# Fitting a minibinder to a jujube ADP-ribosyl cyclase

This site on the ADP-ribosyl cyclase/cyclic ADP-ribose hydrolase of Ziziphus jujuba mixes aliphatic and aromatic side chains with charged ones, spread over helices, strands and loops. A binder has to cover nonpolar surface without crowding it or burying an unpaired charge. All structures and binding outcomes here are computed; none has been measured.

Target sequence, possibly one domain of the protein: MTSTGKCLESSSSSSPWKHDVFLSFRGEDTRTGFTDHLYHALDGKAIDTFRDTEGLVRGEAISPALLKGIEESRFAIIVLSEKYATSSWCLDEVAEIVKCHRVRGQTIIPVFYHVEPNHVRNQTGTFGEPFTHKHKDQDVNRVNRWREALSLVANIHPCWELKADGRYVILHFNTNFLINFFEMRIYS

Starting binder, 68 residues: RKKVFSFTFPGNISPREFEISIVLLEVEKEKLKALIKENGGDEDLVEFLRAFEEATEAFKEWYEEQNR

Each variant is built on the working design, the best so far, and compared with it. Substitutions are always in the binder.

## Leu24Ile

Leu24 lies in the first helix. The starting design has no reliable pose, so its contacts are unknown.

With isoleucine, the design is a better predicted binder, and the substitution is kept. Ile24 rests against the target's Leu38, Val111 and Trp160. Branching nearer the backbone may suit this nonpolar patch.

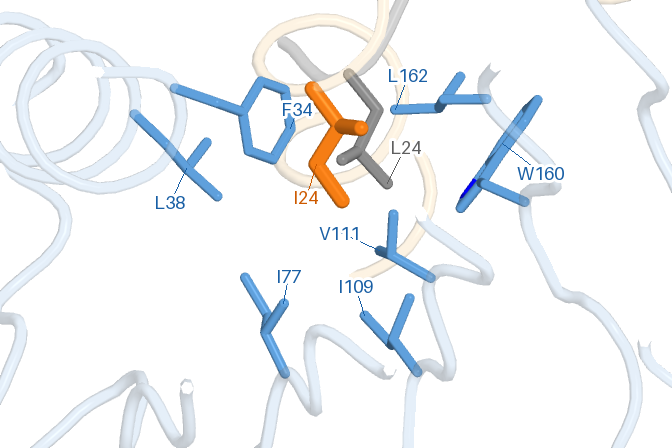
Leu24Ile near target Leu38, Val111 and Trp160, with the old side chain gray, the new one orange and target residues blue. In every panel, a dashed line is a polar contact in that particular model; the text goes by what most predictions agree on, which may be fewer bonds.

## Pro10Trp and Asp44Ile

Pro10, in a loop, grazes the target's Asn174 and Thr175. Asp44, in the second helix, lies against target Ile186.

The pair makes a far poorer predicted binder, with no dependable pose, and is dropped. Replacing proline may loosen the loop, and isoleucine adds hydrophobic surface in place of a charge, but neither can be blamed separately.

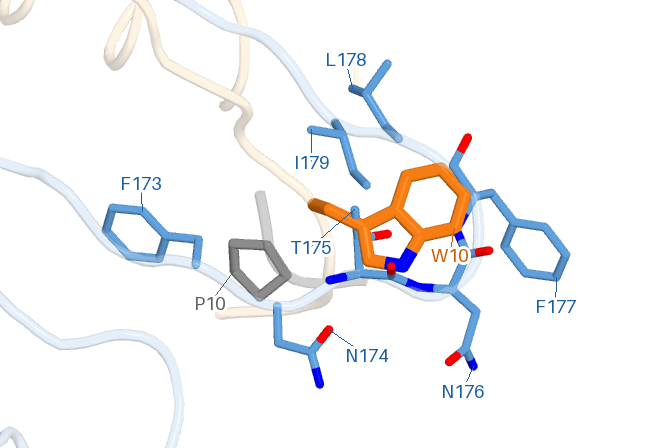
Pro10Trp laid onto the earlier pose, near target Asn174 and Thr175.

## Ala55Met

Ala55, in the second helix, touches the target's Phe182.

Methionine gives a poorer predicted binder, so alanine stays. The variant cannot be placed with confidence. This particular arrangement may leave little room for a longer side chain.

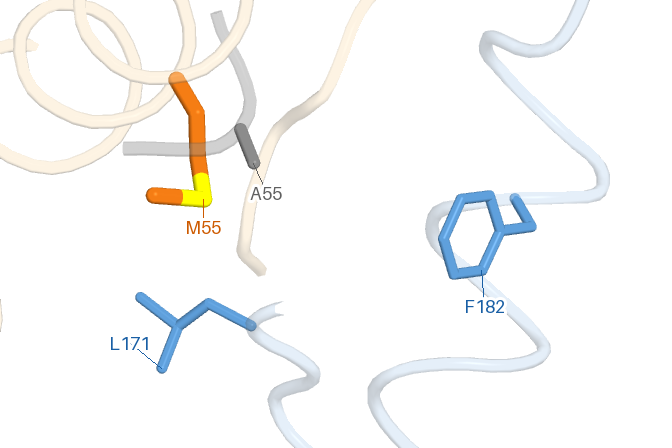
Ala55Met with target Leu171 and Phe182.

## Ser6Glu

Ser6, on the binder's strand, sits against target Phe181.

Predicted binding is about the same, and serine is retained. The binder shifts and Glu6 only brushes target Phe182, while binder Asp44 and Glu47 leave target Ile186 and Met184. Those contacts appear dispensable at this stage.

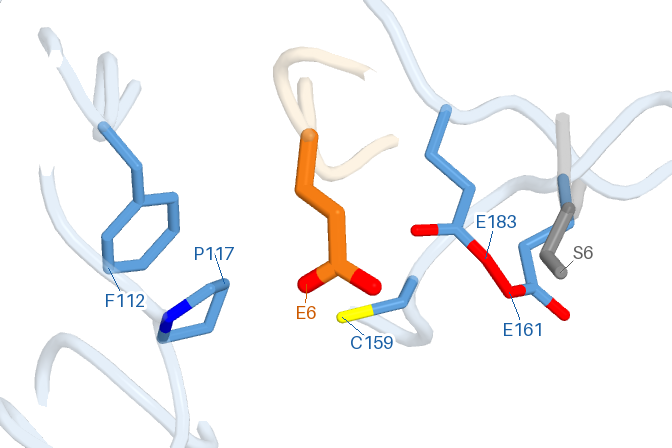
Ser6Glu, with the old binder laid onto the new pose, near target Cys159, Glu161 and Glu183.

## Val23Phe

Val23, in the first helix, meets the target's Ala41 and Leu42.

This variant is a much poorer predicted binder and is discarded. No reliable pose remains. An aromatic ring is probably too bulky where the binder helix lies against a target helix.

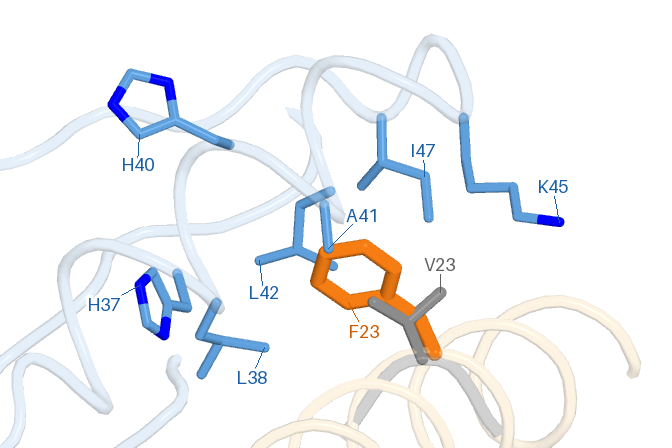
Val23Phe laid onto the earlier pose, near target Ala41, Leu42 and Lys45.

## Glu54Arg

Glu54, in the second helix, makes no consistent contact with the target.

Reversing its charge yields a comparable predicted binder, and the working design stands. Arg54 also finds no steady partner, which may explain the indifference. Binder Phe5, Phe9 and Asp44 lose contact with target Phe182, Phe173 and Ile186, respectively, at no evident cost.

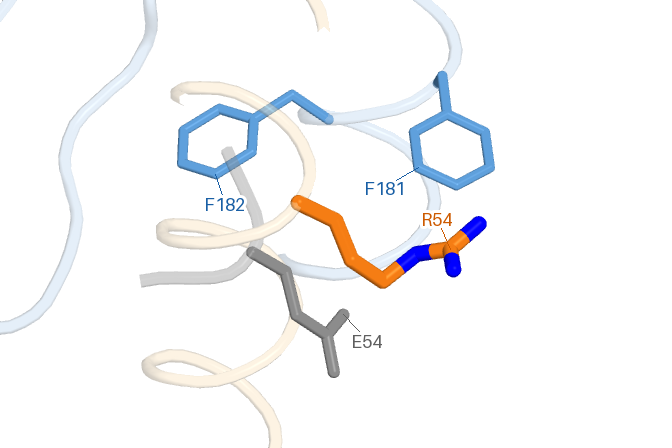
Glu54Arg with target Phe181 and Phe182.

## Arg16Ala

Arg16, in the first helix, forms a salt bridge with target Asp20 and a hydrogen bond to the backbone of target Ala46. It also lies along the target's Ile47 and Phe75.

The alanine variant is a poorer predicted binder with no trustworthy pose, so arginine remains. A methyl group supplies neither the charge nor the reach, and the loss of both probably weakens an anchor.

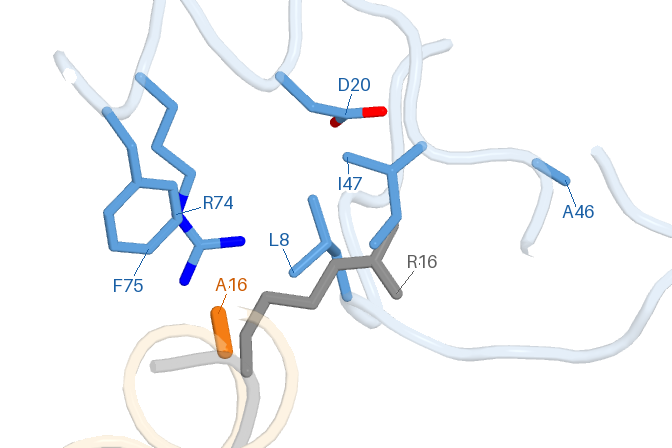
Arg16Ala with target Asp20, Ala46, Ile47 and Phe75.

## Phe5Tyr and Ser21Lys

Phe5, on the strand, contacts the target's Tyr168, Val169, Phe182 and Met184, and pairs backbone to backbone with Phe182. Ser21, in the first helix, touches target Trp160.

Together the substitutions produce a far better predicted binder, and both enter the working design. The pose changes: Tyr5 has no steady contact, while Lys21 lies against target Ile109 and Phe173. Binder Val23 gains target Lys45, and binder Phe9, Ile24 and Glu28 lose target Phe173, Leu38 and Leu162, respectively.

Lysine's methylene chain may cover surface that serine cannot reach, or tyrosine's hydroxyl may discourage the old strand placement. Neither substitution is tested alone, so the credit belongs to the pair.

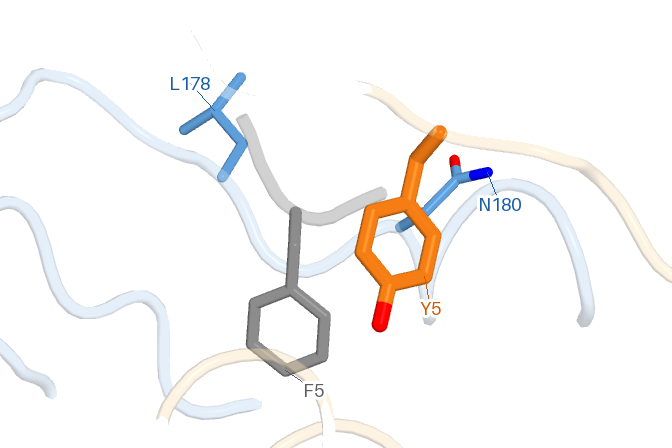
Phe5Tyr, with the old binder laid onto the new pose, near target Leu178 and Asn180.

## Leu25Lys

Leu25, in the first helix, sits against the rings of target Trp160 and Phe173.

Lysine makes this a much poorer predicted binder and is not kept. The model no longer settles on a pose. Burying a charge in place of a branched hydrocarbon is the likely cost.

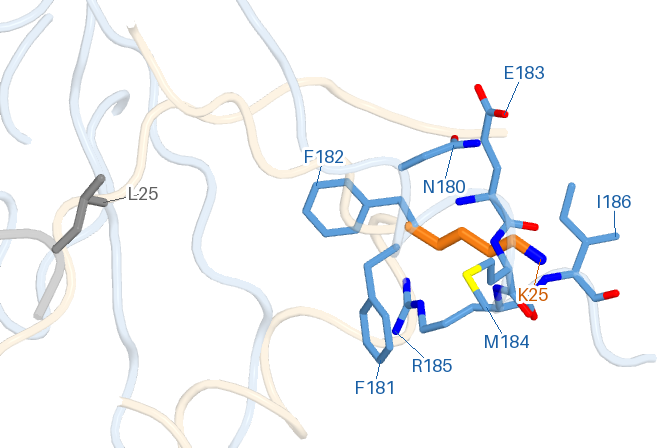
Leu25Lys laid onto the earlier pose, near target Phe181, Phe182 and Met184.

## Ile20Met

Ile20, also in the first helix, nestles among the target's Val21, Ile47, Phe75, Ile77 and Ile109.

Although still hydrophobic, the variant is a far poorer predicted binder and lacks a reliable pose. Isoleucine stays. The pocket seems to select for shape, which a flexible, unbranched methionine may fail to match.

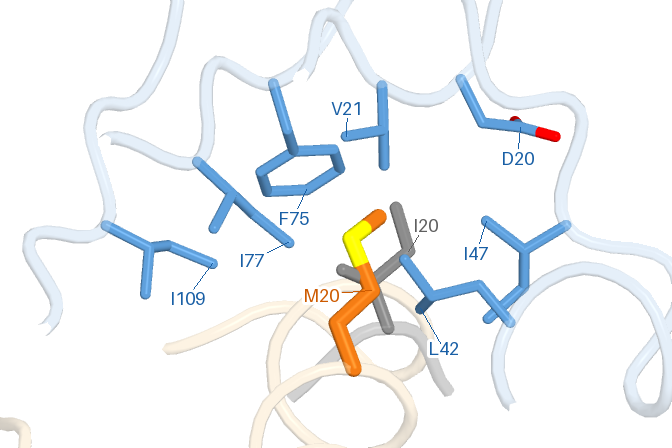
Ile20Met with target Val21, Ile47, Phe75, Ile77 and Ile109.

## Phe52Pro

Phe52, in the second helix, contacts target Trp160.

The result is a much poorer predicted binder, which is set aside. Pro52 makes no steady contact, and the shifted binder loses the packing of its Lys31 on target Phe34. Binder Ile24 gains target Cys159, and binder Glu28 packs against and hydrogen-bonds to target Trp160, but these do not compensate. Proline removes an aromatic ring and probably distorts the helix.

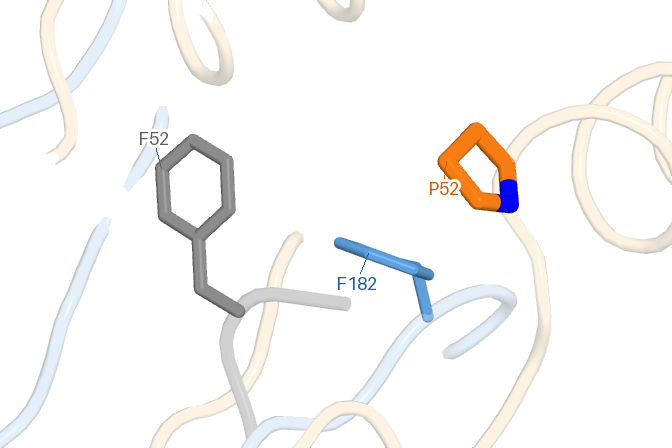
Phe52Pro, with the old binder laid onto the new pose, near target Phe182.

## Val23Ala and Ala55Leu

Binder Val23 now touches the target's Ala41, Leu42 and Lys45, while binder Ala55 has no consistent partner.

The combination is a poorer predicted binder, and neither substitution is carried forward. Ala23 keeps target Leu42 and Lys45 but loses Ala41, and Leu55 finds no steady contact. The pose shifts, bringing binder Lys21 and Ile24 onto target Trp160, and Ile24 onto target Leu38. Alanine may underfill position 23, though leucine could also contribute.

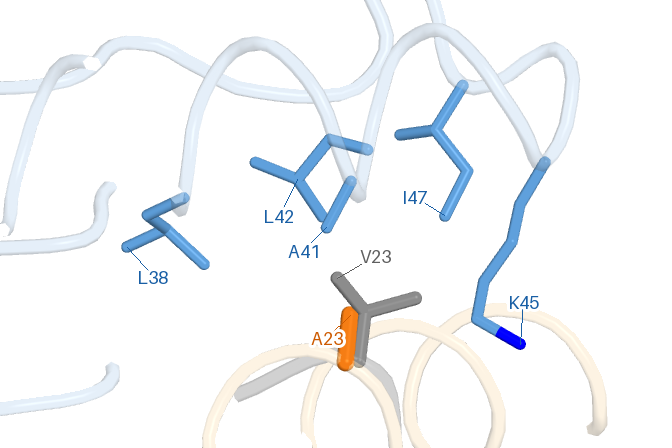
Val23Ala with target Ala41, Leu42 and Lys45.

## Val23Ser

Here Val23 alone is replaced, again starting from its contacts with target Ala41, Leu42 and Lys45.

Serine gives a poorer predicted binder, so valine is retained. In a shifted pose, target Lys45 hydrogen-bonds to Ser23 and forms a salt bridge with binder Glu26, and binder Ile24 reaches target Leu38. However, the valine's packing is gone, as is the hydrogen bond from binder Arg16 to target Ala46. Taken with the phenylalanine and alanine variants, this suggests a need for a medium-sized nonpolar side chain.

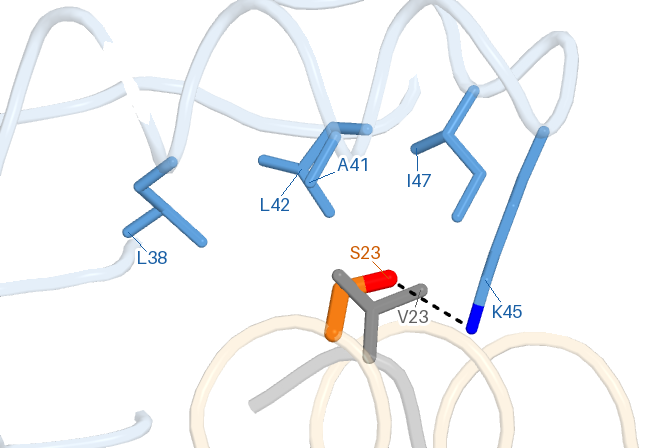
Val23Ser with target Ala41, Leu42 and Lys45.

## Glu28Asp

Glu28, in the first helix, only skims the target's Phe34, Val111 and Leu162.

Shortening it by one methylene makes a far poorer predicted binder, and glutamate stays. Asp28 has no steady contact, the pose moves, and binder Ile24 leaves target Val111. The light original contacts do not explain so large a loss; aspartate's weaker helix preference may contribute.

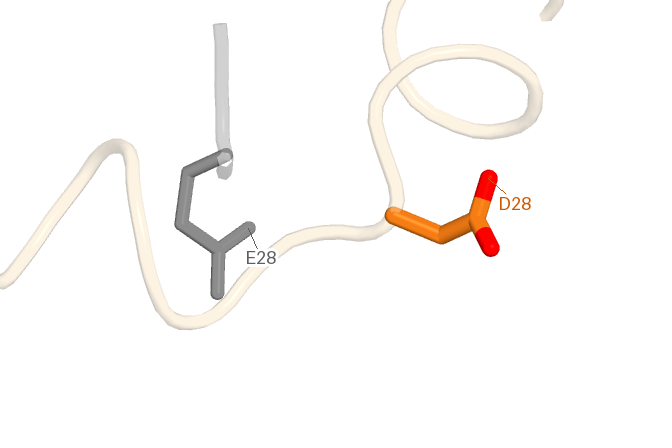
Glu28Asp, with the old binder laid onto the new pose and no target residue close enough to draw.

## Lys31Glu

Lys31, farther along the first helix, lies against target Phe34 and Tyr113.

The glutamate variant is a better predicted binder and becomes the working design. Glu31 gives up target Phe34 but keeps its packing on Tyr113 and adds a hydrogen bond to it. A carboxylate is a good acceptor for a tyrosine hydroxyl, which plausibly accounts for the gain.

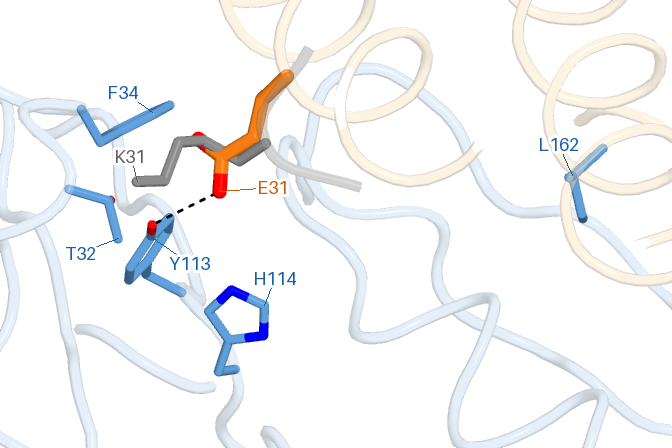
Lys31Glu with target Phe34 and Tyr113.

## Ala55Met in the current pose

Binder Ala55 now contacts target Trp160.

This time methionine gives an essentially equivalent predicted binder, and alanine is kept. Met55 also touches Trp160, while the pose shifts and binder Phe59 leaves target Cys159. The contrast with the earlier methionine variant suggests that tolerance for bulk here depends on how the binder sits.

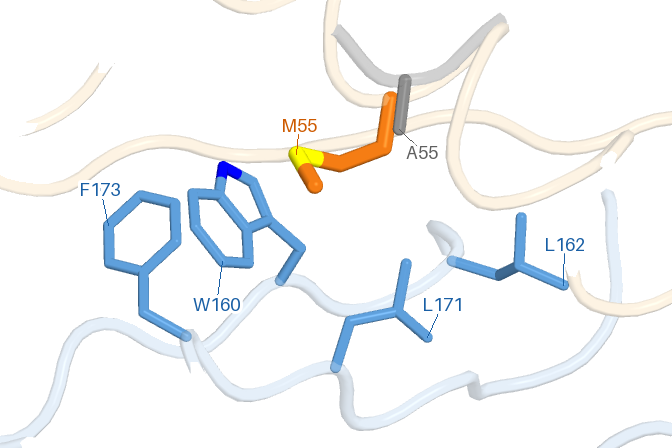
Ala55Met with target Trp160, Leu162 and Phe173.

## Thr8Ser

Thr8, on the strand, pairs backbone to backbone with target Glu161 and makes a further hydrogen bond to it.

The variant is neither a better nor a poorer predicted binder, so threonine remains. Ser8 only grazes target Cys159, Trp160 and Glu161. The contacts do not explain why losing the hydrogen bonds costs so little.

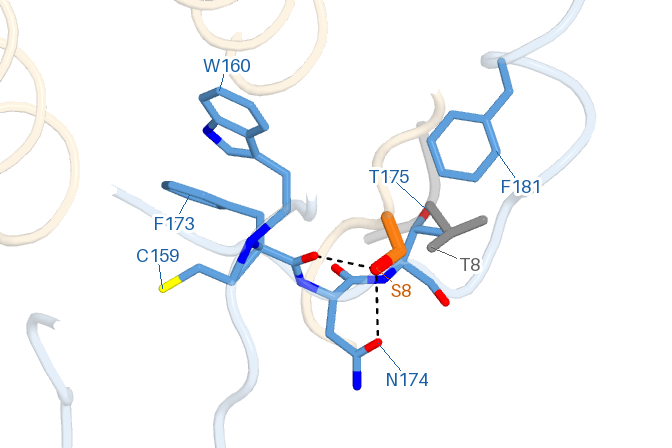
Thr8Ser, with the old binder laid onto the new pose, near target Cys159 and Trp160.

## The resulting design

The best design carries Phe5Tyr, Ser21Lys, Leu24Ile and Lys31Glu. It is a far better predicted binder than the start, with a confidently modelled interface.

Final sequence: RKKVYSFTFPGNISPREFEIKIVILEVEKEELKALIKENGGDEDLVEFLRAFEEATEAFKEWYEEQNR

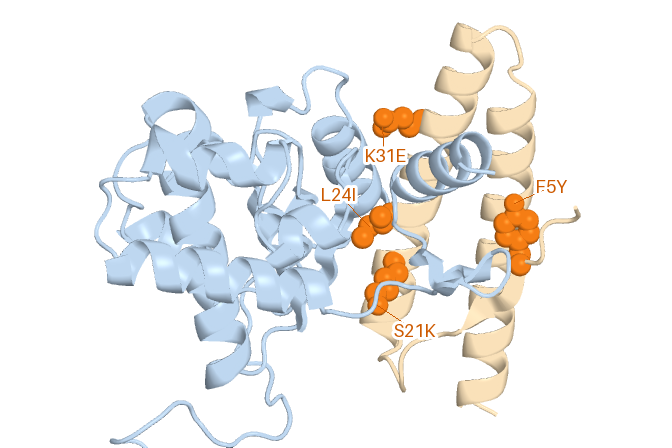
The final complex, with the target pale blue, the binder pale orange and side chains that differ from the start as orange spheres.

## What this target wants

The predictions favor a first helix with a closely fitted nonpolar face. Binder Ile20 fills the pocket around target Ile47, Phe75 and Ile77, and binder Val23 meets target Ala41 and Leu42. Binder Ile24 covers target Ile77, Val111 and Phe173, while binder Leu25 lies on target Trp160 and Phe173.

Along the same helix, they favor long polar side chains: Arg16 for target Asp20 and the Ala46 backbone, Glu28 against target Phe34 and Phe173, and Glu31 for target Tyr113. Binder Lys21, against target Ile109 and Cys159, is supported only together with Tyr5.

The binder's strand pairs through Ser6 and Thr8 with target Lys163 and Glu161, although serine is tolerated at position 8. The second helix adds a salt bridge from Glu47 to target Arg185 and places Phe48 and Phe59 on target Leu178 and Cys159, but those residues are never varied.

The predictions argue against methionine at binder position 20, a bulky or small polar residue at 23, lysine at 25, shortened side chains at 16 or 28, and proline at 52. They favor preserving the fit of the nonpolar face, and adding polar bonds only where that fit survives.